# Side-chain changes in a minibinder against a bacterial MPN domain-containing protein

The target was a bacterial MPN domain-containing protein.

Target sequence: MLKLEIPGYIFEDMLEQARAEAPIECCGILAGRNGRAEKLYKMANAEHRRDHFMMEPEQQFEAVRDIRSSSLDMLAIYHSHPETPARPSAEDIRLALTPNVVYVILSLQPNNGPAVKGFQIDDGTVTSVSVRIVEDQQ

Starting binder sequence: MKERIMEKILEEITLYRWIFMQFLKYYEERYERGKNSKNFDEEEFLKEFEKFLRIFYRRFKEDIKEIIREEERRR

Predicted complex (target, then binder):
Amino acid sequence: MLKLEIPGYIFEDMLEQARAEAPIECCGILAGRNGRAEKLYKMANAEHRRDHFMMEPEQQFEAVRDIRSSSLDMLAIYHSHPETPARPSAEDIRLALTPNVVYVILSLQPNNGPAVKGFQIDDGTVTSVSVRIVEDQQ
Amino acid sequence: MKERIMEKILEEITLYRWIFMQFLKYYEERYERGKNSKNFDEEEFLKEFEKFLRIFYRRFKEDIKEIIREEERRR
């Protein structure tokens, strides 16, 4: 079972992105080693909608190349839900076509504080994945 | 070594396939939403789609070449 650890400073950067782009969904990629994120690739959302995201194509290709040249693994693809819970939509499930990554949803649902959840999505089957926010260890 | 090279190439193909399919679905849905709208610029849509195809071809080709070059240097 996949696990994902996100250092606190990366998580705060993801939150900042999500809050700045609300009510539009933000998105991006987490890369790192051994299930621990080391680098955040923020992406422009090519779709300007509150309930759908698509990473800007040039930026997505650039991130994939940079991940490879940096000898990192793509660990997660993330997006935000500005007003709904951290659960994948039917469209999220249909578009979860990238293998061996954790799909991370960051919810900014009002009155509940931010929540982050991870999922493994294989051929439409959704399984929860542990996502831990870890101390900023140097 | 031969198995390692093929595994890396297959991983790259799989990743680019998923990216390509995501964008095809995105452009299909955008066209379907837009084709009956008076505000839809079909010429701009086609230009953007063509630009994506050119970017995809260039980047995929170069990335496969780089995988082969890197594995040959390891021999």

Every structure and outcome described here was computed, and none was measured.

## Step 1. Position 23

Leucine in place of the binder's Phe23 gave a poorer predicted binder than the starting design, which remained the reference, the best design so far. Phe23 had rested against the target's Pro57, a pairing that suits a flat aromatic ring. The variant could not be placed reliably on the target, so loss of that fit was only a possible explanation.

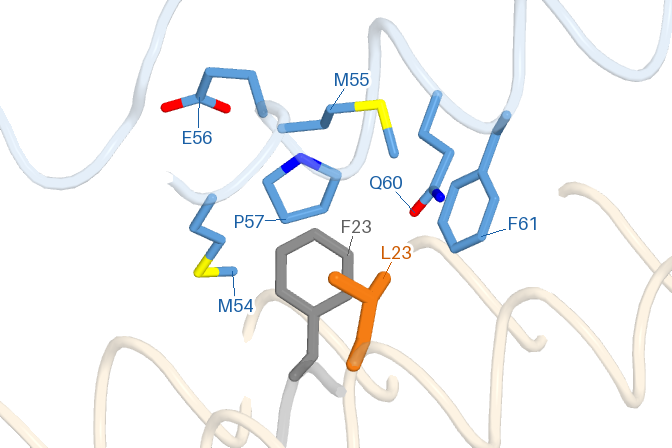
Leucine (orange) in place of the binder's Phe23 (gray), with target residues including Met54, Pro57, Gln60 and Phe61 in blue. Throughout, dashed lines are the polar contacts of just the one model drawn; the discussion ignores those that don't recur across predictions.

## Step 2. Position 12

Glutamine in place of Glu12 was predicted to stabilize the complex and was carried forward. A salt bridge to the target's Arg68 gave way to glancing contact with Val64 and Arg68. Elsewhere, binder Tyr26 gained a hydrogen bond to target Glu47, while binder Asp63 packed against target Arg65 and binder Glu66 paired with its charge. These gains may have outweighed the lost bridge.

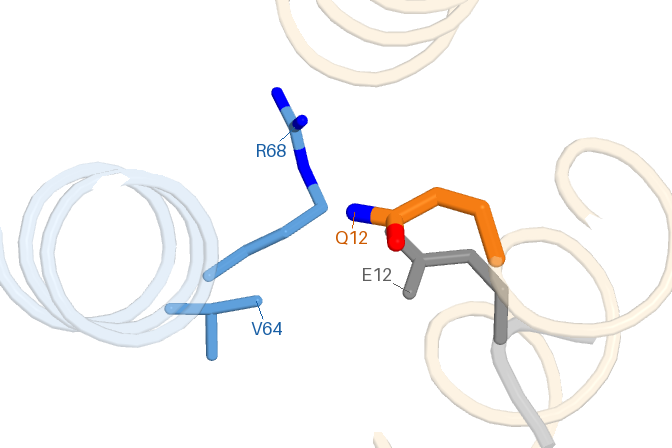
Glutamine in place of Glu12, with target Val64 and Arg68.

## Step 3. Position 26

Histidine in place of Tyr26 was superior by the score and set a new reference. Tyrosine had touched the target's Glu47 and Met54; histidine kept Met54, left Glu47 and reached Leu95. The smaller ring perhaps made room for the new salt bridge from binder Arg30 to target Glu47. Binder Gln22 also gained a hydrogen bond to target Gln60, although binder Glu29 and Asp63 lost some packing.

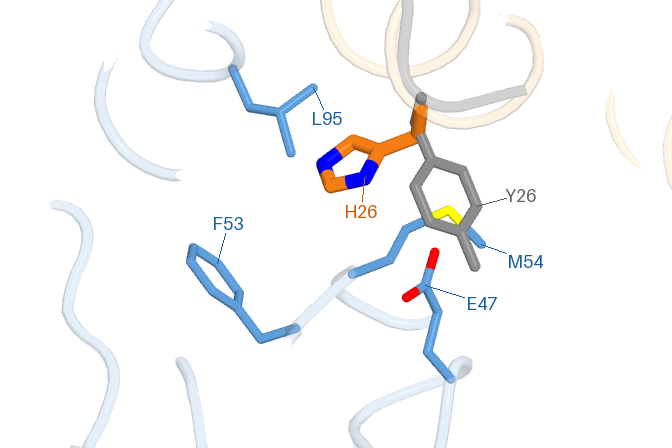
Histidine in place of Tyr26, with target Glu47, Phe53, Met54 and Leu95.

## Step 4. Position 33

Leucine in place of Arg33 was computed to be strongly unfavorable and was discarded. Despite lying near the target's positive Arg49, the arginine had formed salt bridges with Glu47 and Glu91 and a hydrogen bond with His52. No dependable binding arrangement emerged for the variant, plausibly because leucine offered these polar partners neither a charge nor a donor.

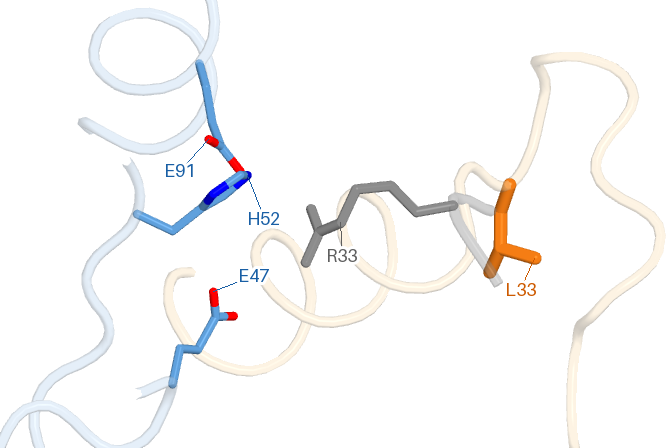
Leucine in place of Arg33, overlaid on the earlier design's pose, with target Glu47, His52 and Glu91.

## Step 5. Position 55

Valine in place of Ile55 was inferior by the score, so isoleucine stayed. Shorter by one carbon, valine still met the target's Glu58 and Phe61 but no longer reached Pro57, suggesting that the extra bulk had filled useful space. The salt bridge from binder Asp63 to target Arg68 also disappeared.

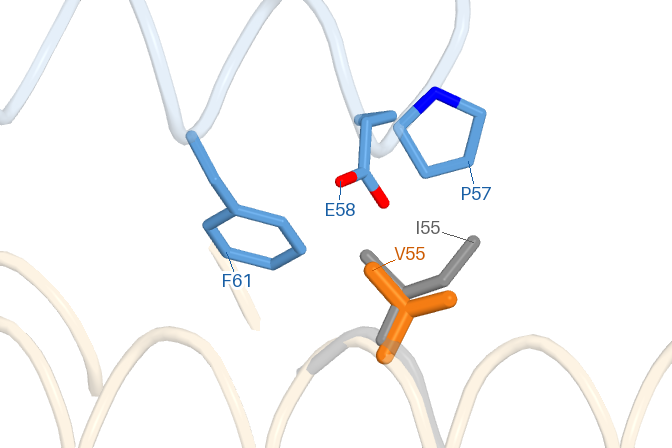
Valine in place of Ile55, with target Pro57, Glu58 and Phe61.

## Step 6. Positions 15, 18 and 26

Methionine in place of Leu15, phenylalanine in place of Trp18 and isoleucine in place of His26 together made a much poorer predicted binder and were dropped. Each kept its target partners: Val64 for position 15, Pro99 for 18, and Met54 and Leu95 for 26. However, binder Gln22 lost its hydrogen bond to target Gln60, and binder Arg33 its salt bridge to target Glu47. Extra packing by binder Ile19 apparently did not compensate, and no single change could be blamed.

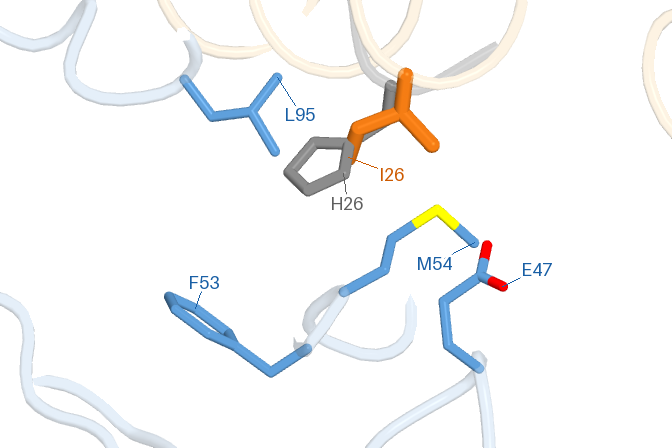
Isoleucine in place of His26, with target Glu47, Phe53, Met54 and Leu95.

## Step 7. Position 58

Asparagine in place of the binder's Arg58 was predicted to destabilize the complex greatly, and the reference stood. Arginine had formed a salt bridge with the target's Glu58, whereas the short, neutral asparagine found no lasting partner. New contacts from binder Gln12, Ile19 and Asp63 did not rescue the design, which suggested that this charge pair mattered.

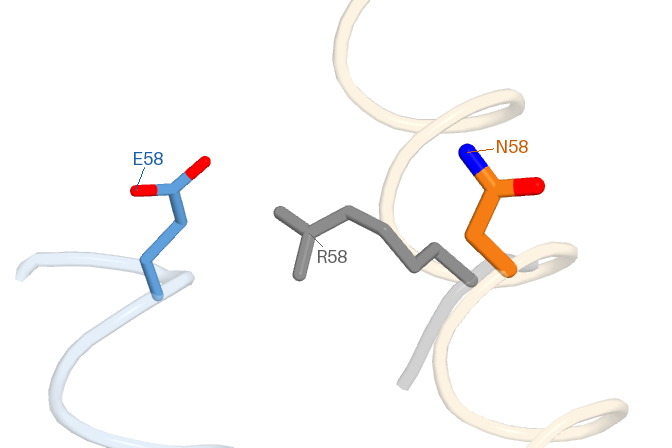
Asparagine in place of binder Arg58, with target Glu58.

## Step 8. Position 70

Isoleucine in place of Glu70 was computed to be unfavorable and was not kept. The glutamate's salt bridge with the target's Arg68 vanished with nothing to replace it, and binder Ile67 also lost contact with that arginine. The acid may have held Arg68 where Ile67 could pack against it.

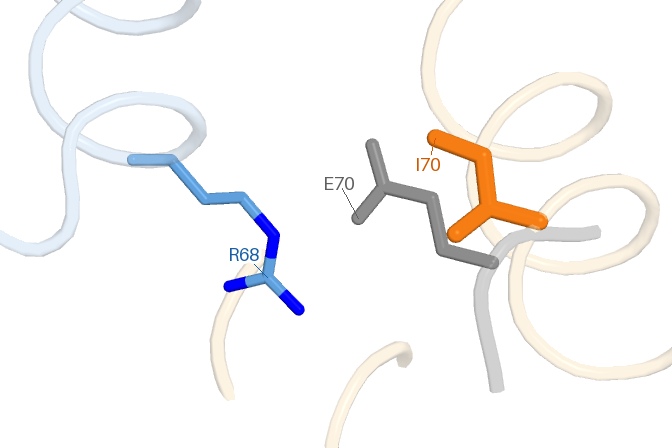
Isoleucine in place of Glu70, with target Arg68.

## Step 9. Positions 16 and 25

Lysine in place of Tyr16, with arginine in place of Lys25, was far inferior by the score and was rejected. Tyr16 had covered the target's Phe61 and Val64, and Lys25 had lain against its Leu95 and Leu97. Trading an aromatic ring for a charge beside hydrophobic residues was a plausible cost, but the variant's position was uncertain and neither change was tested alone.

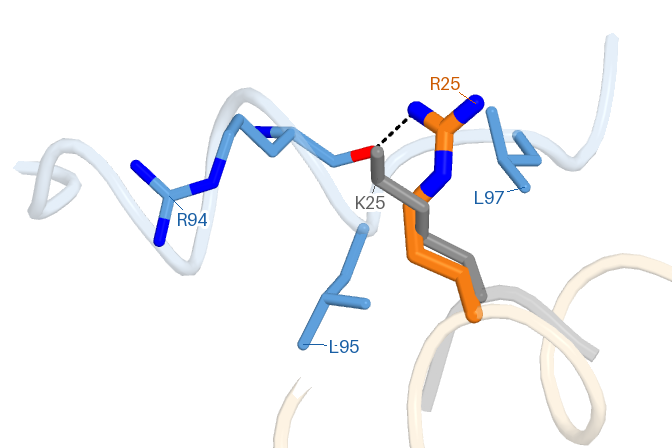
Arginine in place of Lys25, with target Arg94, Leu95 and Leu97.

## Step 10. Positions 18 and 26

Serine in place of Trp18 and methionine in place of His26 were predicted to destabilize the complex severely, and neither was retained. Serine touched the target's Thr98 instead of Pro99, while methionine kept target Met54 but lost Leu95. Binder Gln22 and Phe23 lost interactions with target Gln60, which binder Ile19 now touched, and binder Arg33 lost its bridge to target Glu91. Either change could have caused the decline.

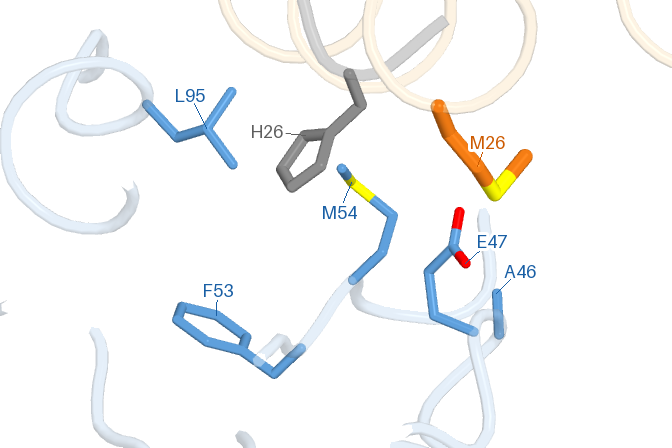
Methionine in place of His26, with target residues including Glu47, Met54 and Leu95.

## Step 11. Positions 15 and 63

Arginine in place of Leu15 and leucine in place of Asp63 yielded a poorer predicted binder, leaving the reference unchanged. Leu15 had touched the target's Val64, and Asp63 had paired with its Arg68; neither replacement engaged the target consistently. Binder Phe52 and Ile67 also lost packing, though Ile19 gained some. Both changes removed a chemical match, so both may have contributed.

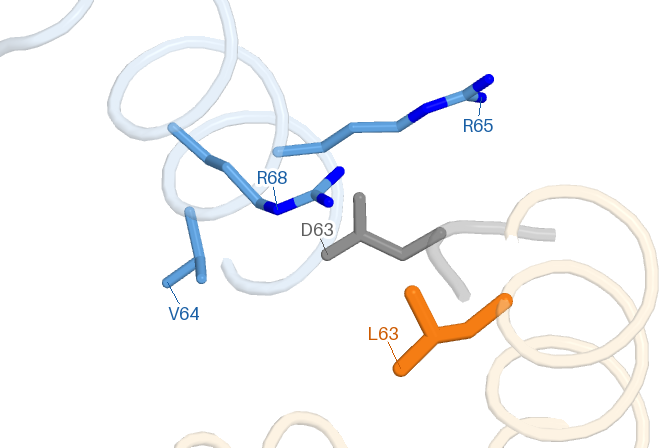
Leucine in place of Asp63, with target Val64, Arg65 and Arg68.

## Step 12. Position 19

Threonine in place of Ile19 was computed to be unfavorable and was set aside. It preserved contact with the target's Phe61 and added Gln60, and binder Gln12, Phe23 and Asp63 gained interactions too. The contacts therefore did not explain the result, although a polar hydroxyl beside Phe61 may have been costly to bury.

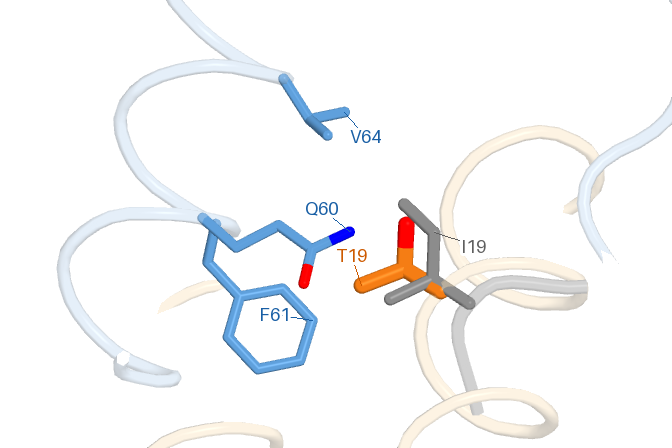
Threonine in place of Ile19, with target Gln60, Phe61 and Val64.

## Step 13. Position 26

Lysine in place of His26 was far inferior by the score, and histidine was retained. The ring had packed against the target's Met54 and Leu95, whereas the variant had no trustworthy bound model. A flexible, charged chain was probably ill suited to those nonpolar partners.

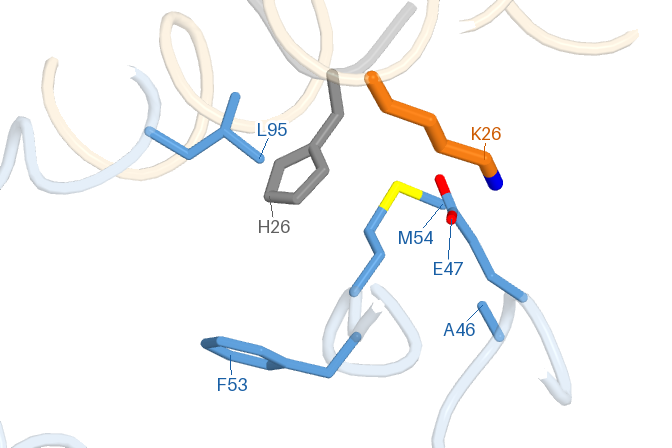
Lysine in place of His26, overlaid on the earlier design's pose, with target residues including Glu47, Met54 and Leu95.

## Step 14. Position 26

Valine in place of His26 produced a much poorer predicted binder and was discarded. Its placement was too uncertain to show whether contact with the target's Met54 and Leu95 survived. Hydrophobicity alone seemed insufficient: histidine had outperformed tyrosine, lysine and valine in direct comparisons, suggesting a preference for a compact, polar ring. The variants carrying isoleucine or methionine agreed, though they contained other changes.

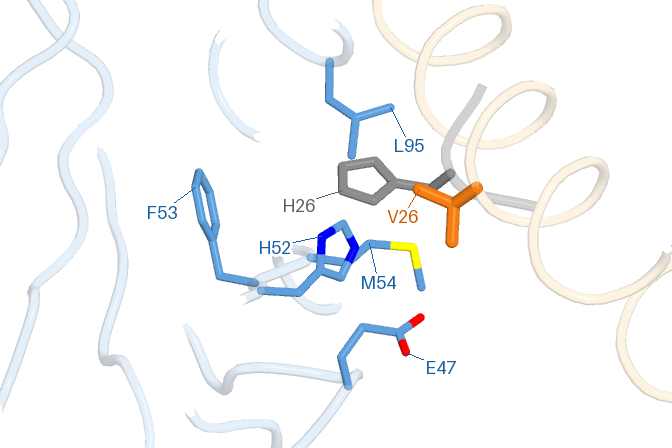
Valine in place of His26, with target residues including His52, Met54 and Leu95.

## Step 15. Positions 17 and 18

Methionine in place of Arg17 and tyrosine in place of Trp18 were computed to be favorable, and both entered the reference. Position 17 had no persistent target contact before or after, and tyrosine maintained the packing against target Pro99. Binder Gln12, Tyr27 and Asp63 gained packing against target Arg68, Met54 and Arg65, respectively, while binder Gln22 lost its hydrogen bond to target Gln60. The benefit may have been indirect and could not be assigned to either change.

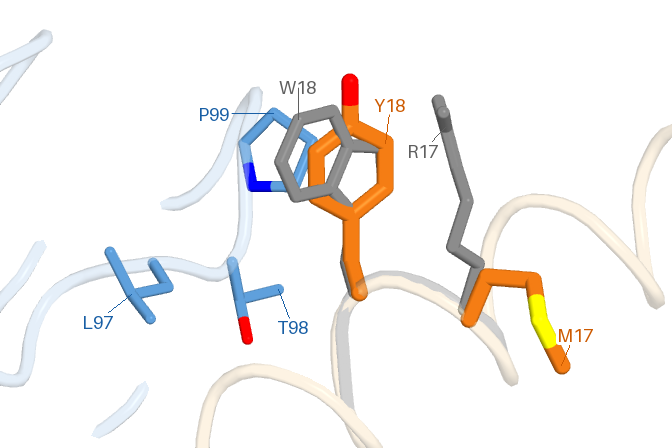
Tyrosine in place of Trp18 and methionine in place of Arg17, with target Leu97, Thr98 and Pro99.

## Step 16. Position 52

Leucine in place of Phe52 was predicted to destabilize the complex and was not adopted. Phenylalanine had spanned the target's Pro57 and Phe61, but leucine reached only Pro57, presumably for lack of size. Elsewhere in the binder, Gln22 switched its hydrogen bond from target Thr98 to Gln60; binder Ile19 gained packing, and Lys25 and Glu66 lost some.

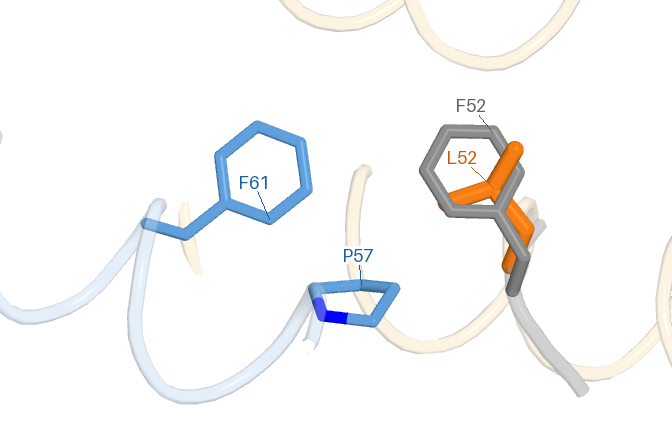
Leucine in place of Phe52, with target Pro57 and Phe61.

## Step 17. Positions 22, 30 and 63

Isoleucine in place of Gln22, with asparagine in place of both Arg30 and Asp63, was computed to be highly unfavorable, and the reference held. Position 22 exchanged a hydrogen bond to target Thr98 for packing against Leu97. Position 30 lost its salt bridge and merely grazed target Glu47, and at position 63 the bridge to target Arg68 became a hydrogen bond. Binder Arg33 also parted from Glu47. Lost charge pairing was a likely contributor, but the changes were not separated.

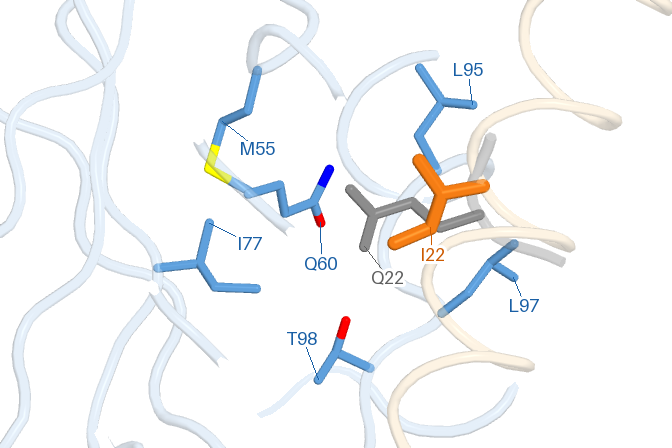
Isoleucine in place of Gln22, with target residues including Gln60, Leu97 and Thr98.

## Step 18. Positions 22, 23 and 66

Threonine in place of Gln22, tyrosine in place of Phe23 and aspartate in place of Glu66 together gave a better predicted binder and were kept. Thr22 gave up the hydrogen bond to target Thr98 and only brushed that region. Tyr23 retained packing against target Met54, Pro57 and Gln60, lost Phe61, and added hydrogen bonds to Gln60 and the Met55 backbone. Asp66 kept the salt bridge to target Arg65 but not Arg68, and binder Leu15 and Lys25 lost some packing. The tyrosine hydroxyl offered a plausible explanation, although its effect was never isolated.

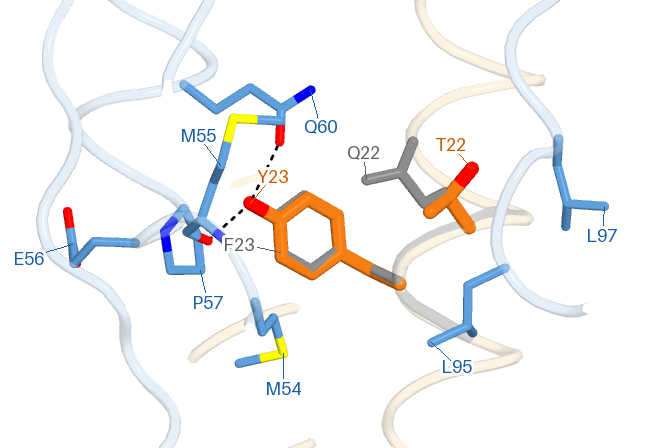
Tyrosine in place of Phe23 and threonine in place of Gln22, with target residues including Met55, Pro57, Gln60 and Leu97.

## The resulting design and what the target favored

Step 18 produced the best design overall, far superior to the start by the score and with a confidently predicted interface. It carried Gln12, Met17, Tyr18, Thr22, Tyr23, His26 and Asp66.

Final binder sequence: MKERIMEKILEQITLYMYIFMTYLKHYEERYERGKNSKNFDEEEFLKEFEKFLRIFYRRFKEDIKDIIREEERRR

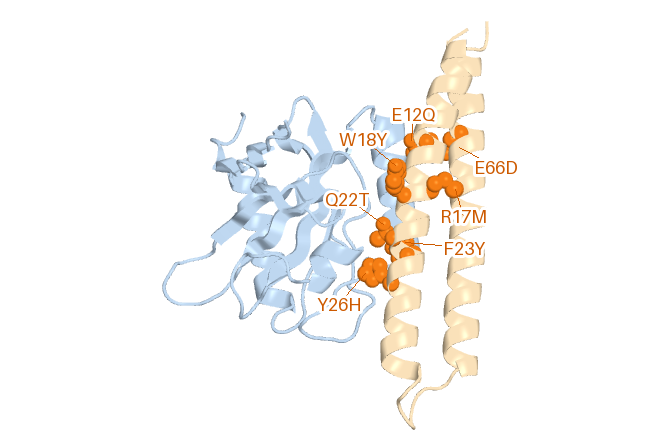
The final complex, with the target in pale blue, the binder in pale orange and side chains that differ from the start as orange spheres.

The predictions favored large nonpolar or aromatic side chains over the target's Pro57, Phe61 and Val64. The binder supplied Tyr16, Ile19 and Tyr23 from its first helix and Phe52, Ile55 and Phe56 from its second. Beside this core, the preferred design had histidine at position 26 against target Met54 and Leu95, and tyrosine at 18 against target Pro99.

Around that packing, the predictions favored complementary charges: binder Arg30 and Arg33 facing target Glu47, with Arg33 also reaching Glu91; binder Arg58 and Arg59 facing target Glu58; and acids at binder positions 62, 63, 66 and 70 facing target Arg65 and Arg68. Position 12 was an exception, where neutral glutamine surpassed a salt-bridging glutamate.

The changes to avoid, by these predictions, were smaller side chains at binder positions 19, 23, 52 and 55, the tested alternatives to His26, and removal of the charge at 33, 58 or 70.